Biochemist: The target is a DUF4468 domain-containing protein from Flavobacteriaceae: MKKIPLLLLLISSSLFSQKYLDSLYNFKLIEKQITWQKVFTNIDSSKINSHLATTEFSSTLKKLKTSFTGRTVNTQKRVVKNHPYFATFGFDGFCKIEIKSNKFRVTLKDIYFRGPTIQVYGVQNKQDYPLQNNVIKKNQIKNSKRNNRLLKKLDSIINSKFTIKEEKKDDW

The starting design is a 74-residue minibinder: DEEKKKKFEEAHRLALRVLRELLSGNPEYKERFEELKERYDELDDAFDGDDPFGDEMLNEIEMLMHIIQNQMKA

The two are predicted to dock like this:
Amino acid sequence: MKKIPLLLLLISSSLFSQKYLDSLYNFKLIEKQITWQKVFTNIDSSKINSHLATTEFSSTLKKLKTSFTGRTVNTQKRVVKNHPYFATFGFDGFCKIEIKSNKFRVTLKDIYFRGPTIQVYGVQNKQDYPLQNNVIKKNQIKNSKRNNRLLKKLDSIINSKFTIKEEKKDDW
Amino acid sequence: DEEKKKKFEEAHRLALRVLRELLSGNPEYKERFEELKERYDELDDAFDGDDPFGDEMLNEIEMLMHIIQNQMKA
């Protein structure tokens, strides 16, 4: 009983959200790089090739024996309405998809938001924003309110690109 | 609230100053860019998520910091 106050203190401290995280949603640090990674289970491996071939985002991936690899097509569609600025552009990333009997794992890394080229005092500036530089601080995910809001939306969009849905039949 | 708006505006002016110094070849931009990064981190840390003015100012500062970083790599 004499250690109950210490235990309560430890429980209390664990209830507060940490500002610097090793993972958030399906994002984590792999080799110090922010990486989106998810395993999709209960999926017929034959449907994977069909889905990836018909999805523009993954249309540039090179097919190997049990995997796909390469840089995705840029989405050319804003992730956020206005904030943060860099996520008002489309993104692309380096993708690897690993296939086993009834599951596959998607790894998306080196994510960039691609903006227009602008001129600043006669010097051209390409607006290419690495996700890494904008959300990683001290080798961790900085869980600011702006970063959390962004990563939540980005997680949802990436997840939707690789979620394989049952075919809907047109009754017409 | 007025103090908060002043801090955002000061950071935005600092960002413009860093960019102007960089483009004019003034080496003082390097030290001011480190100050800008610190100021941005403080404002981002203090951002409460329901402040349209702060959200917009952070956007503009972020864009300027990115332009500065790209120019430094040239």

Where do they meet?

Structural biologist: The binder's third helix lies against target His83, Tyr85, Tyr129 and Arg146, while its second faces target Lys19, Lys137 and Lys142. All structures and effects on binding here are computed, not measured.

Biochemist: Is D55N likely to reinforce the interaction?

Structural biologist: No, it likely leaves it as is. In helix 3, asparagine gives up aspartate's salt bridges to target Arg146 and Arg149 but hydrogen-bonds to His83, perhaps compensating. The start remains the working design.

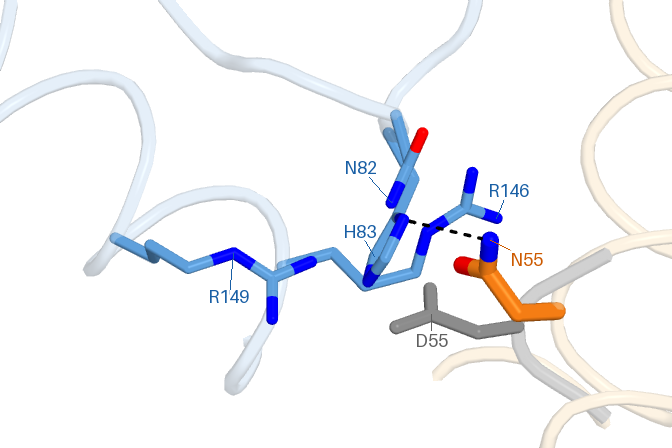
D55N near target His83, Arg146 and Arg149, with the old side chain gray, the new orange and target residues blue. The close-ups each come from a single predicted structure, whose polar contacts are dashed; a bond that most other predictions lack is treated as absent in the text.

Biochemist: Explain what E62Q does.

Structural biologist: It enhances predicted binding and is kept. This helix 3 position trades a salt bridge with target Arg146 for contact with Phe86 and a hydrogen bond to Asn134. A neutral amide may suit that partly aromatic spot better.

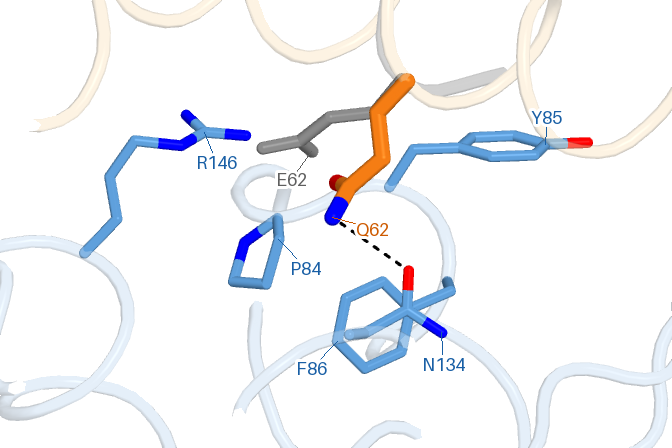
E62Q with target Phe86, Asn134 and Arg146.

Biochemist: Does M63E bind less well than the working design?

Structural biologist: Yes, far less well in the prediction, so methionine stays. Both side chains reach from helix 3 to target Tyr85, though binder Leu23 loses target Tyr121. Pressing a charge against an aromatic ring probably costs favorable contact with water.

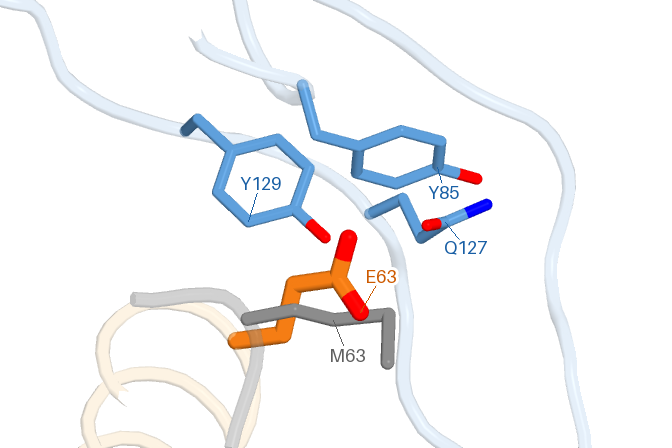
M63E with target Tyr85, Gln127 and Tyr129.

Biochemist: Tell me plainly whether L58F helps or harms.

Structural biologist: It harms predicted binding and is dropped. The ring, on helix 3, keeps leucine's contact with target Arg146 and adds His83, while binder Asp55 loses its salt bridges. Losing those was tolerated earlier, so crowding may matter more.

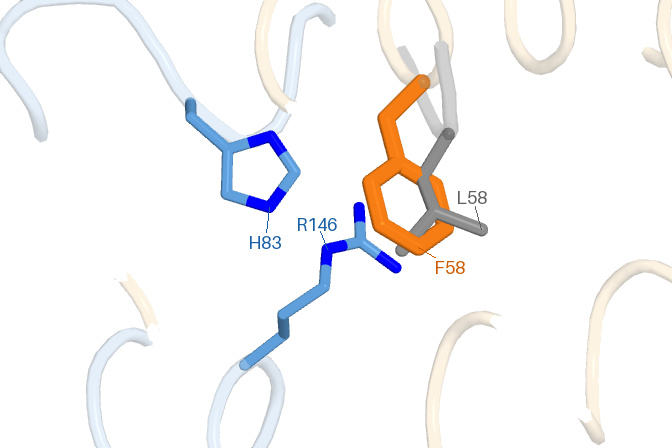
L58F with target His83 and Arg146.

Biochemist: With L16F/D44Q/G49S/N70I, is binding tightened or loosened?

Structural biologist: Greatly loosened, as modelled, and none is kept. In helix 2, Gln44 loses aspartate's salt bridge to target Lys142 and hydrogen bond to Ser144. The binder's loop gains a backbone bond from Ser49 to target Arg146 but loses its Phe47 and Asp48 contacts. Binder Phe16 only grazes target Tyr121, and binder Ile70 rests on target Asn125. No single change can be blamed.

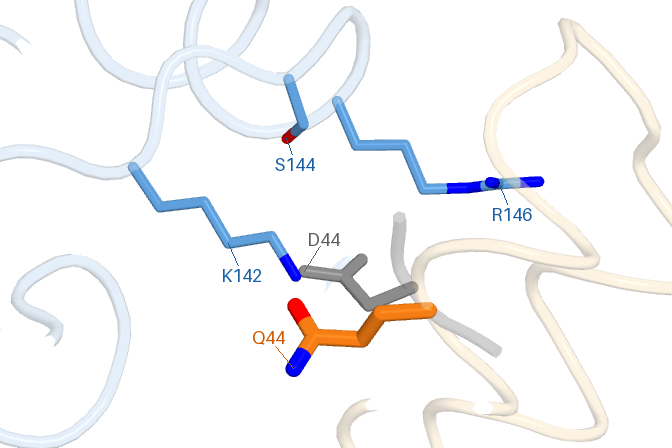
D44Q with target Lys142, Ser144 and Arg146.

Biochemist: Is N59D likely to strengthen the interaction?

Structural biologist: Yes, that is the prediction, and it joins the working design. This helix 3 residue still sits against target His83, Pro84 and Tyr85. It loses a bond to the target's Asn82 backbone, but its hydrogen bond to Arg146 becomes a salt bridge, and binder Gln62 also reaches that arginine. Adding complementary charge without bulk plausibly explains the gain.

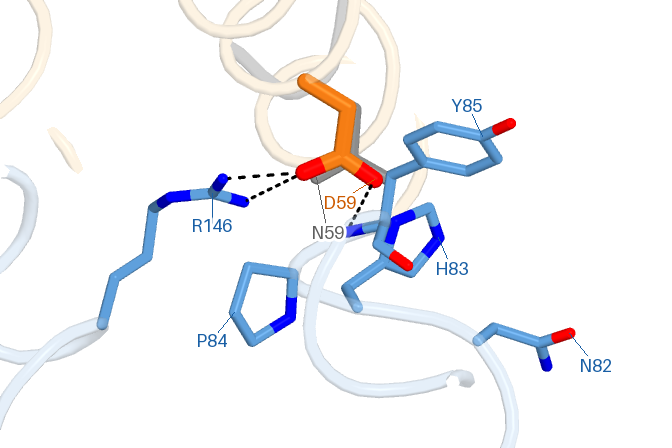
N59D with target His83, Tyr85 and Arg146.

Biochemist: What does D41E do?

Structural biologist: It leaves computed binding about unchanged, so aspartate stays. Either acid bridges from helix 2 to target Lys137 and Lys142, whose flexibility probably accommodates the extra length.

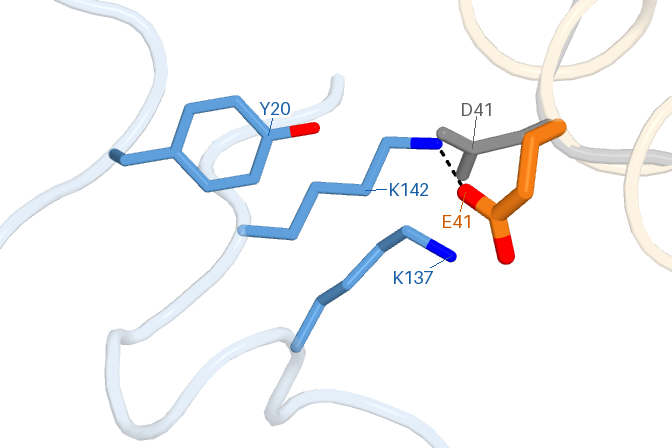
D41E with target Lys137 and Lys142.

Biochemist: Does D45Y/E56M/H66N/Q69E bind less well than the working design?

Structural biologist: No, it is predicted to bind better, and all four carry forward. In helix 2, Tyr45 gives up salt bridges to spread across target Lys19, Tyr20 and Lys142 through Ser144, hydrogen-bonding to the Lys19 and Asn143 backbones. In helix 3, Asn66 stays against target Tyr129 and bonds to the Asp128 backbone, while binder Met56 and Glu69 hardly engage. This step cannot apportion the credit.

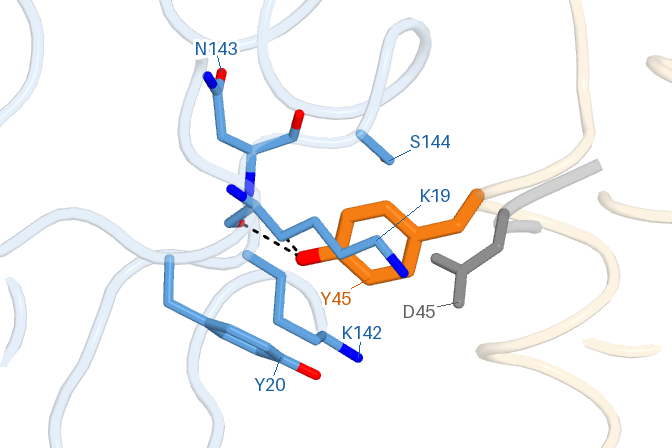
D45Y with target Lys19, Tyr20, Lys142 and Asn143.

Biochemist: Does D44H help or harm?

Structural biologist: It harms predicted binding severely and is rejected. Histidine keeps the hydrogen bond to target Ser144 but lies against Arg146 without aspartate's salt bridge, and binder Gln62 loses its bond to that arginine. A bulkier, nonacidic neighbor may disturb the network there.

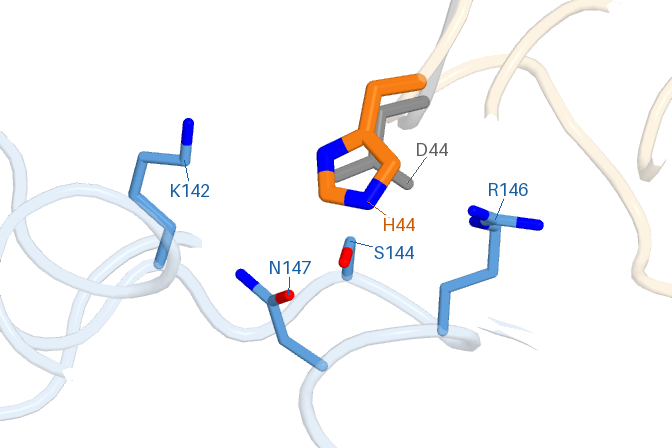
D44H with target Ser144 and Arg146.

Biochemist: Does L23S tighten or loosen binding?

Structural biologist: Seemingly neither, as computed, and leucine stays. Serine gives up the helix 1 contact with target Val123, while binder Leu19 picks up target Val120, suggesting an adaptable hydrophobic edge.

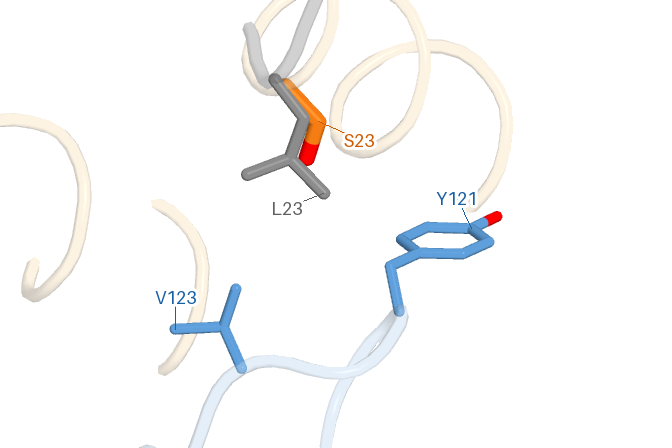
L23S with target Tyr121 and Val123.

Biochemist: Is D55Q likely to reinforce the interaction?

Structural biologist: No, it is expected to stay much the same, and the change is not kept. Glutamine still touches target His83 and swaps the salt bridges for a hydrogen bond to Arg146. Again, this charge looks dispensable.

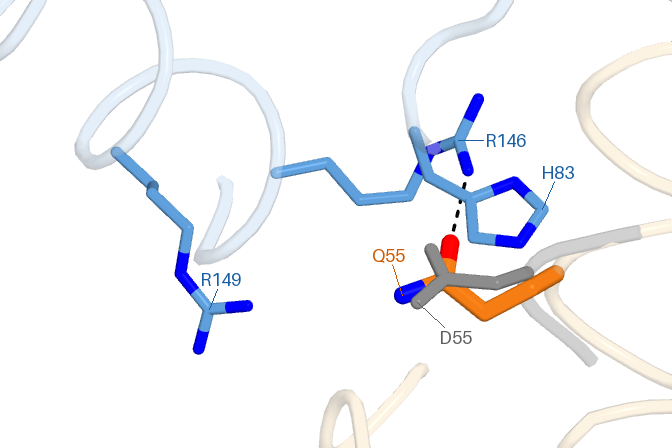
D55Q with target His83, Arg146 and Arg149.

Biochemist: Explain the effect of R20M/D55F/I67Q/E69Q.

Structural biologist: It greatly impairs predicted binding and is discarded. No reliable bound arrangement emerges, so new contacts cannot explain it. Beforehand, binder Asp55 pairs with target arginines and binder Ile67 rests on target Val120 and Asn125; the other two positions are marginal.

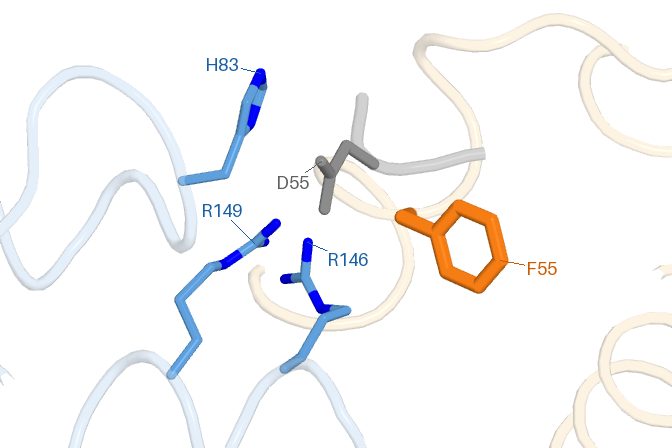
D55F laid onto the earlier design's pose, with target His83, Arg146 and Arg149.

Biochemist: Does R20E bind less well than the working design?

Structural biologist: No, about as well by prediction, so arginine stays. It only brushes target Tyr121 from helix 1, and glutamate makes no lasting contact. Binder Asp44 also loses its bridge to target Arg146, so that bridge alone probably doesn't explain D44H.

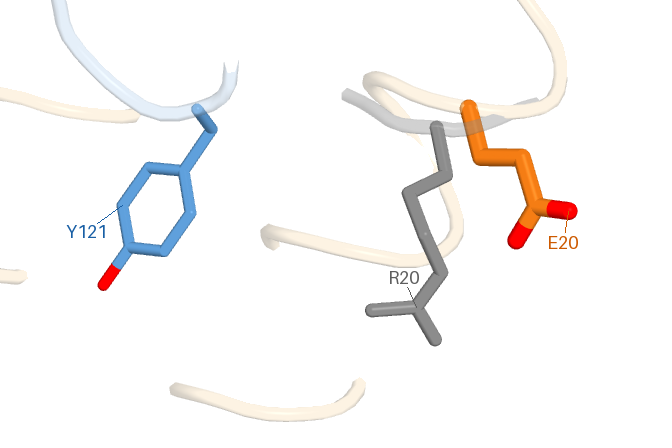
R20E with target Tyr121.

Biochemist: Plainly, does P27K/Y45A/D55N/L64I help or harm?

Structural biologist: Neither, really, in the model, and none is adopted. Binder Ala45 loses nearly all of tyrosine's contacts, and Lys27 stays clear of the target. Binder Asn55 hydrogen-bonds to target Arg146, while binder Ile64 gains target Tyr121. That gain and new loop contacts with target Arg149 may compensate, or the binder's tyrosine may matter less than it appears.

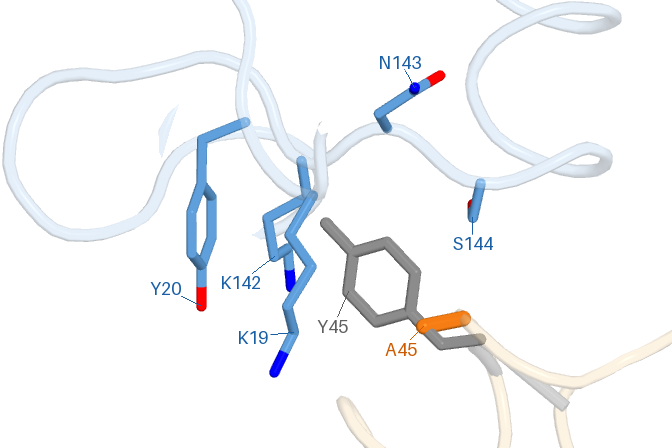
Y45A with target Lys19, Tyr20 and Ser144.

Biochemist: With Q62S, is binding tightened or loosened?

Structural biologist: Loosened, by the look of the prediction, so glutamine stays. Serine loses the contacts with target Phe86, Asn134 and Arg146, presumably because it is too short to reach them.

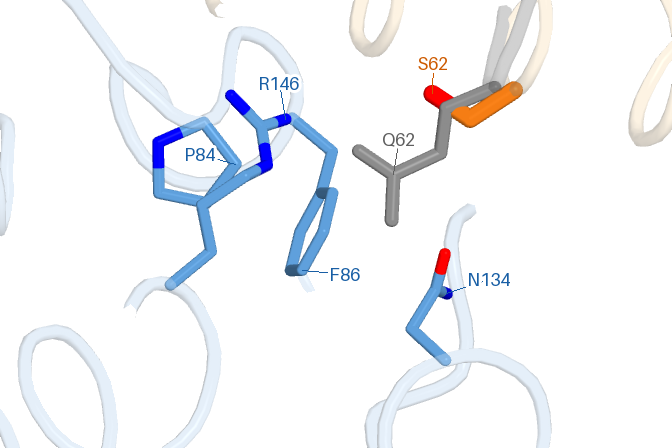
Q62S with target Phe86, Asn134 and Arg146.

Biochemist: Is L23I/D59L/E69T/K73L likely to reinforce the interaction?

Structural biologist: No, it is predicted to undermine it badly and is dropped. Binder Leu59 retains only packing against target Tyr85, losing aspartate's hydrogen bonds and its bridge to Arg146. Binder Ile23 still meets target Val123, while binder Thr69 and Leu73 make little or no contact. D59L is the natural suspect, though it isn't isolated.

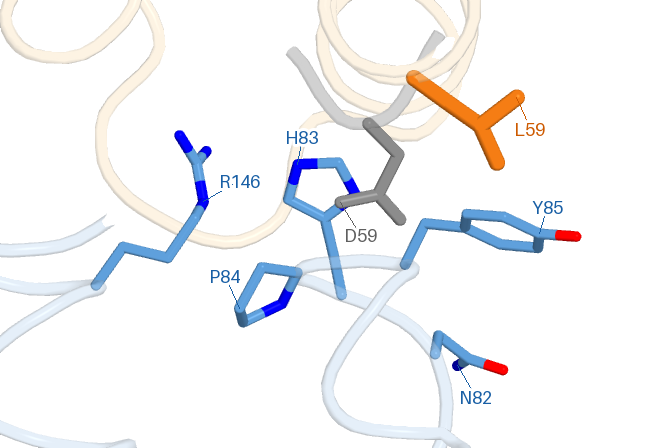
D59L with target His83, Tyr85 and Arg146.

Biochemist: Which design comes out best?

Structural biologist: D45Y/E56M/N59D/E62Q/H66N/Q69E, with a confidently modelled interface and far better predicted binding than the start: DEEKKKKFEEAHRLALRVLRELLSGNPEYKERFEELKERYDELDYAFDGDDPFGDMMLDEIQMLMNIIENQMKA

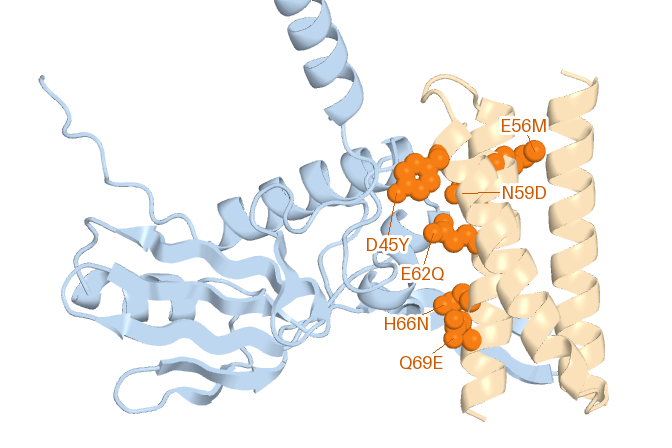
The final complex, with the target pale blue, the binder pale orange and side chains that differ from the start as orange spheres.

Biochemist: What does this target want from a binder?

Structural biologist: The predictions favor a closely fitted polar network around target Arg146. On the binder, that means aspartate at 44 and 59, and glutamine at 62, neutral yet long enough to reach target Phe86 and Asn134. Beside these, they favor the binder's nonpolar Leu58 and Met63. Binder Tyr45 and Asn66 bond to the target's backbone, but are supported only as part of a group.

Elsewhere on the binder, 41 accepts either acid, 55 accepts aspartate or either amide, and 20 and 23 tolerate the single changes tried. The predictions argue against histidine at 44, phenylalanine at 58, a short side chain at 62 and an acid at 63, and, less certainly, against a nonpolar residue at 59.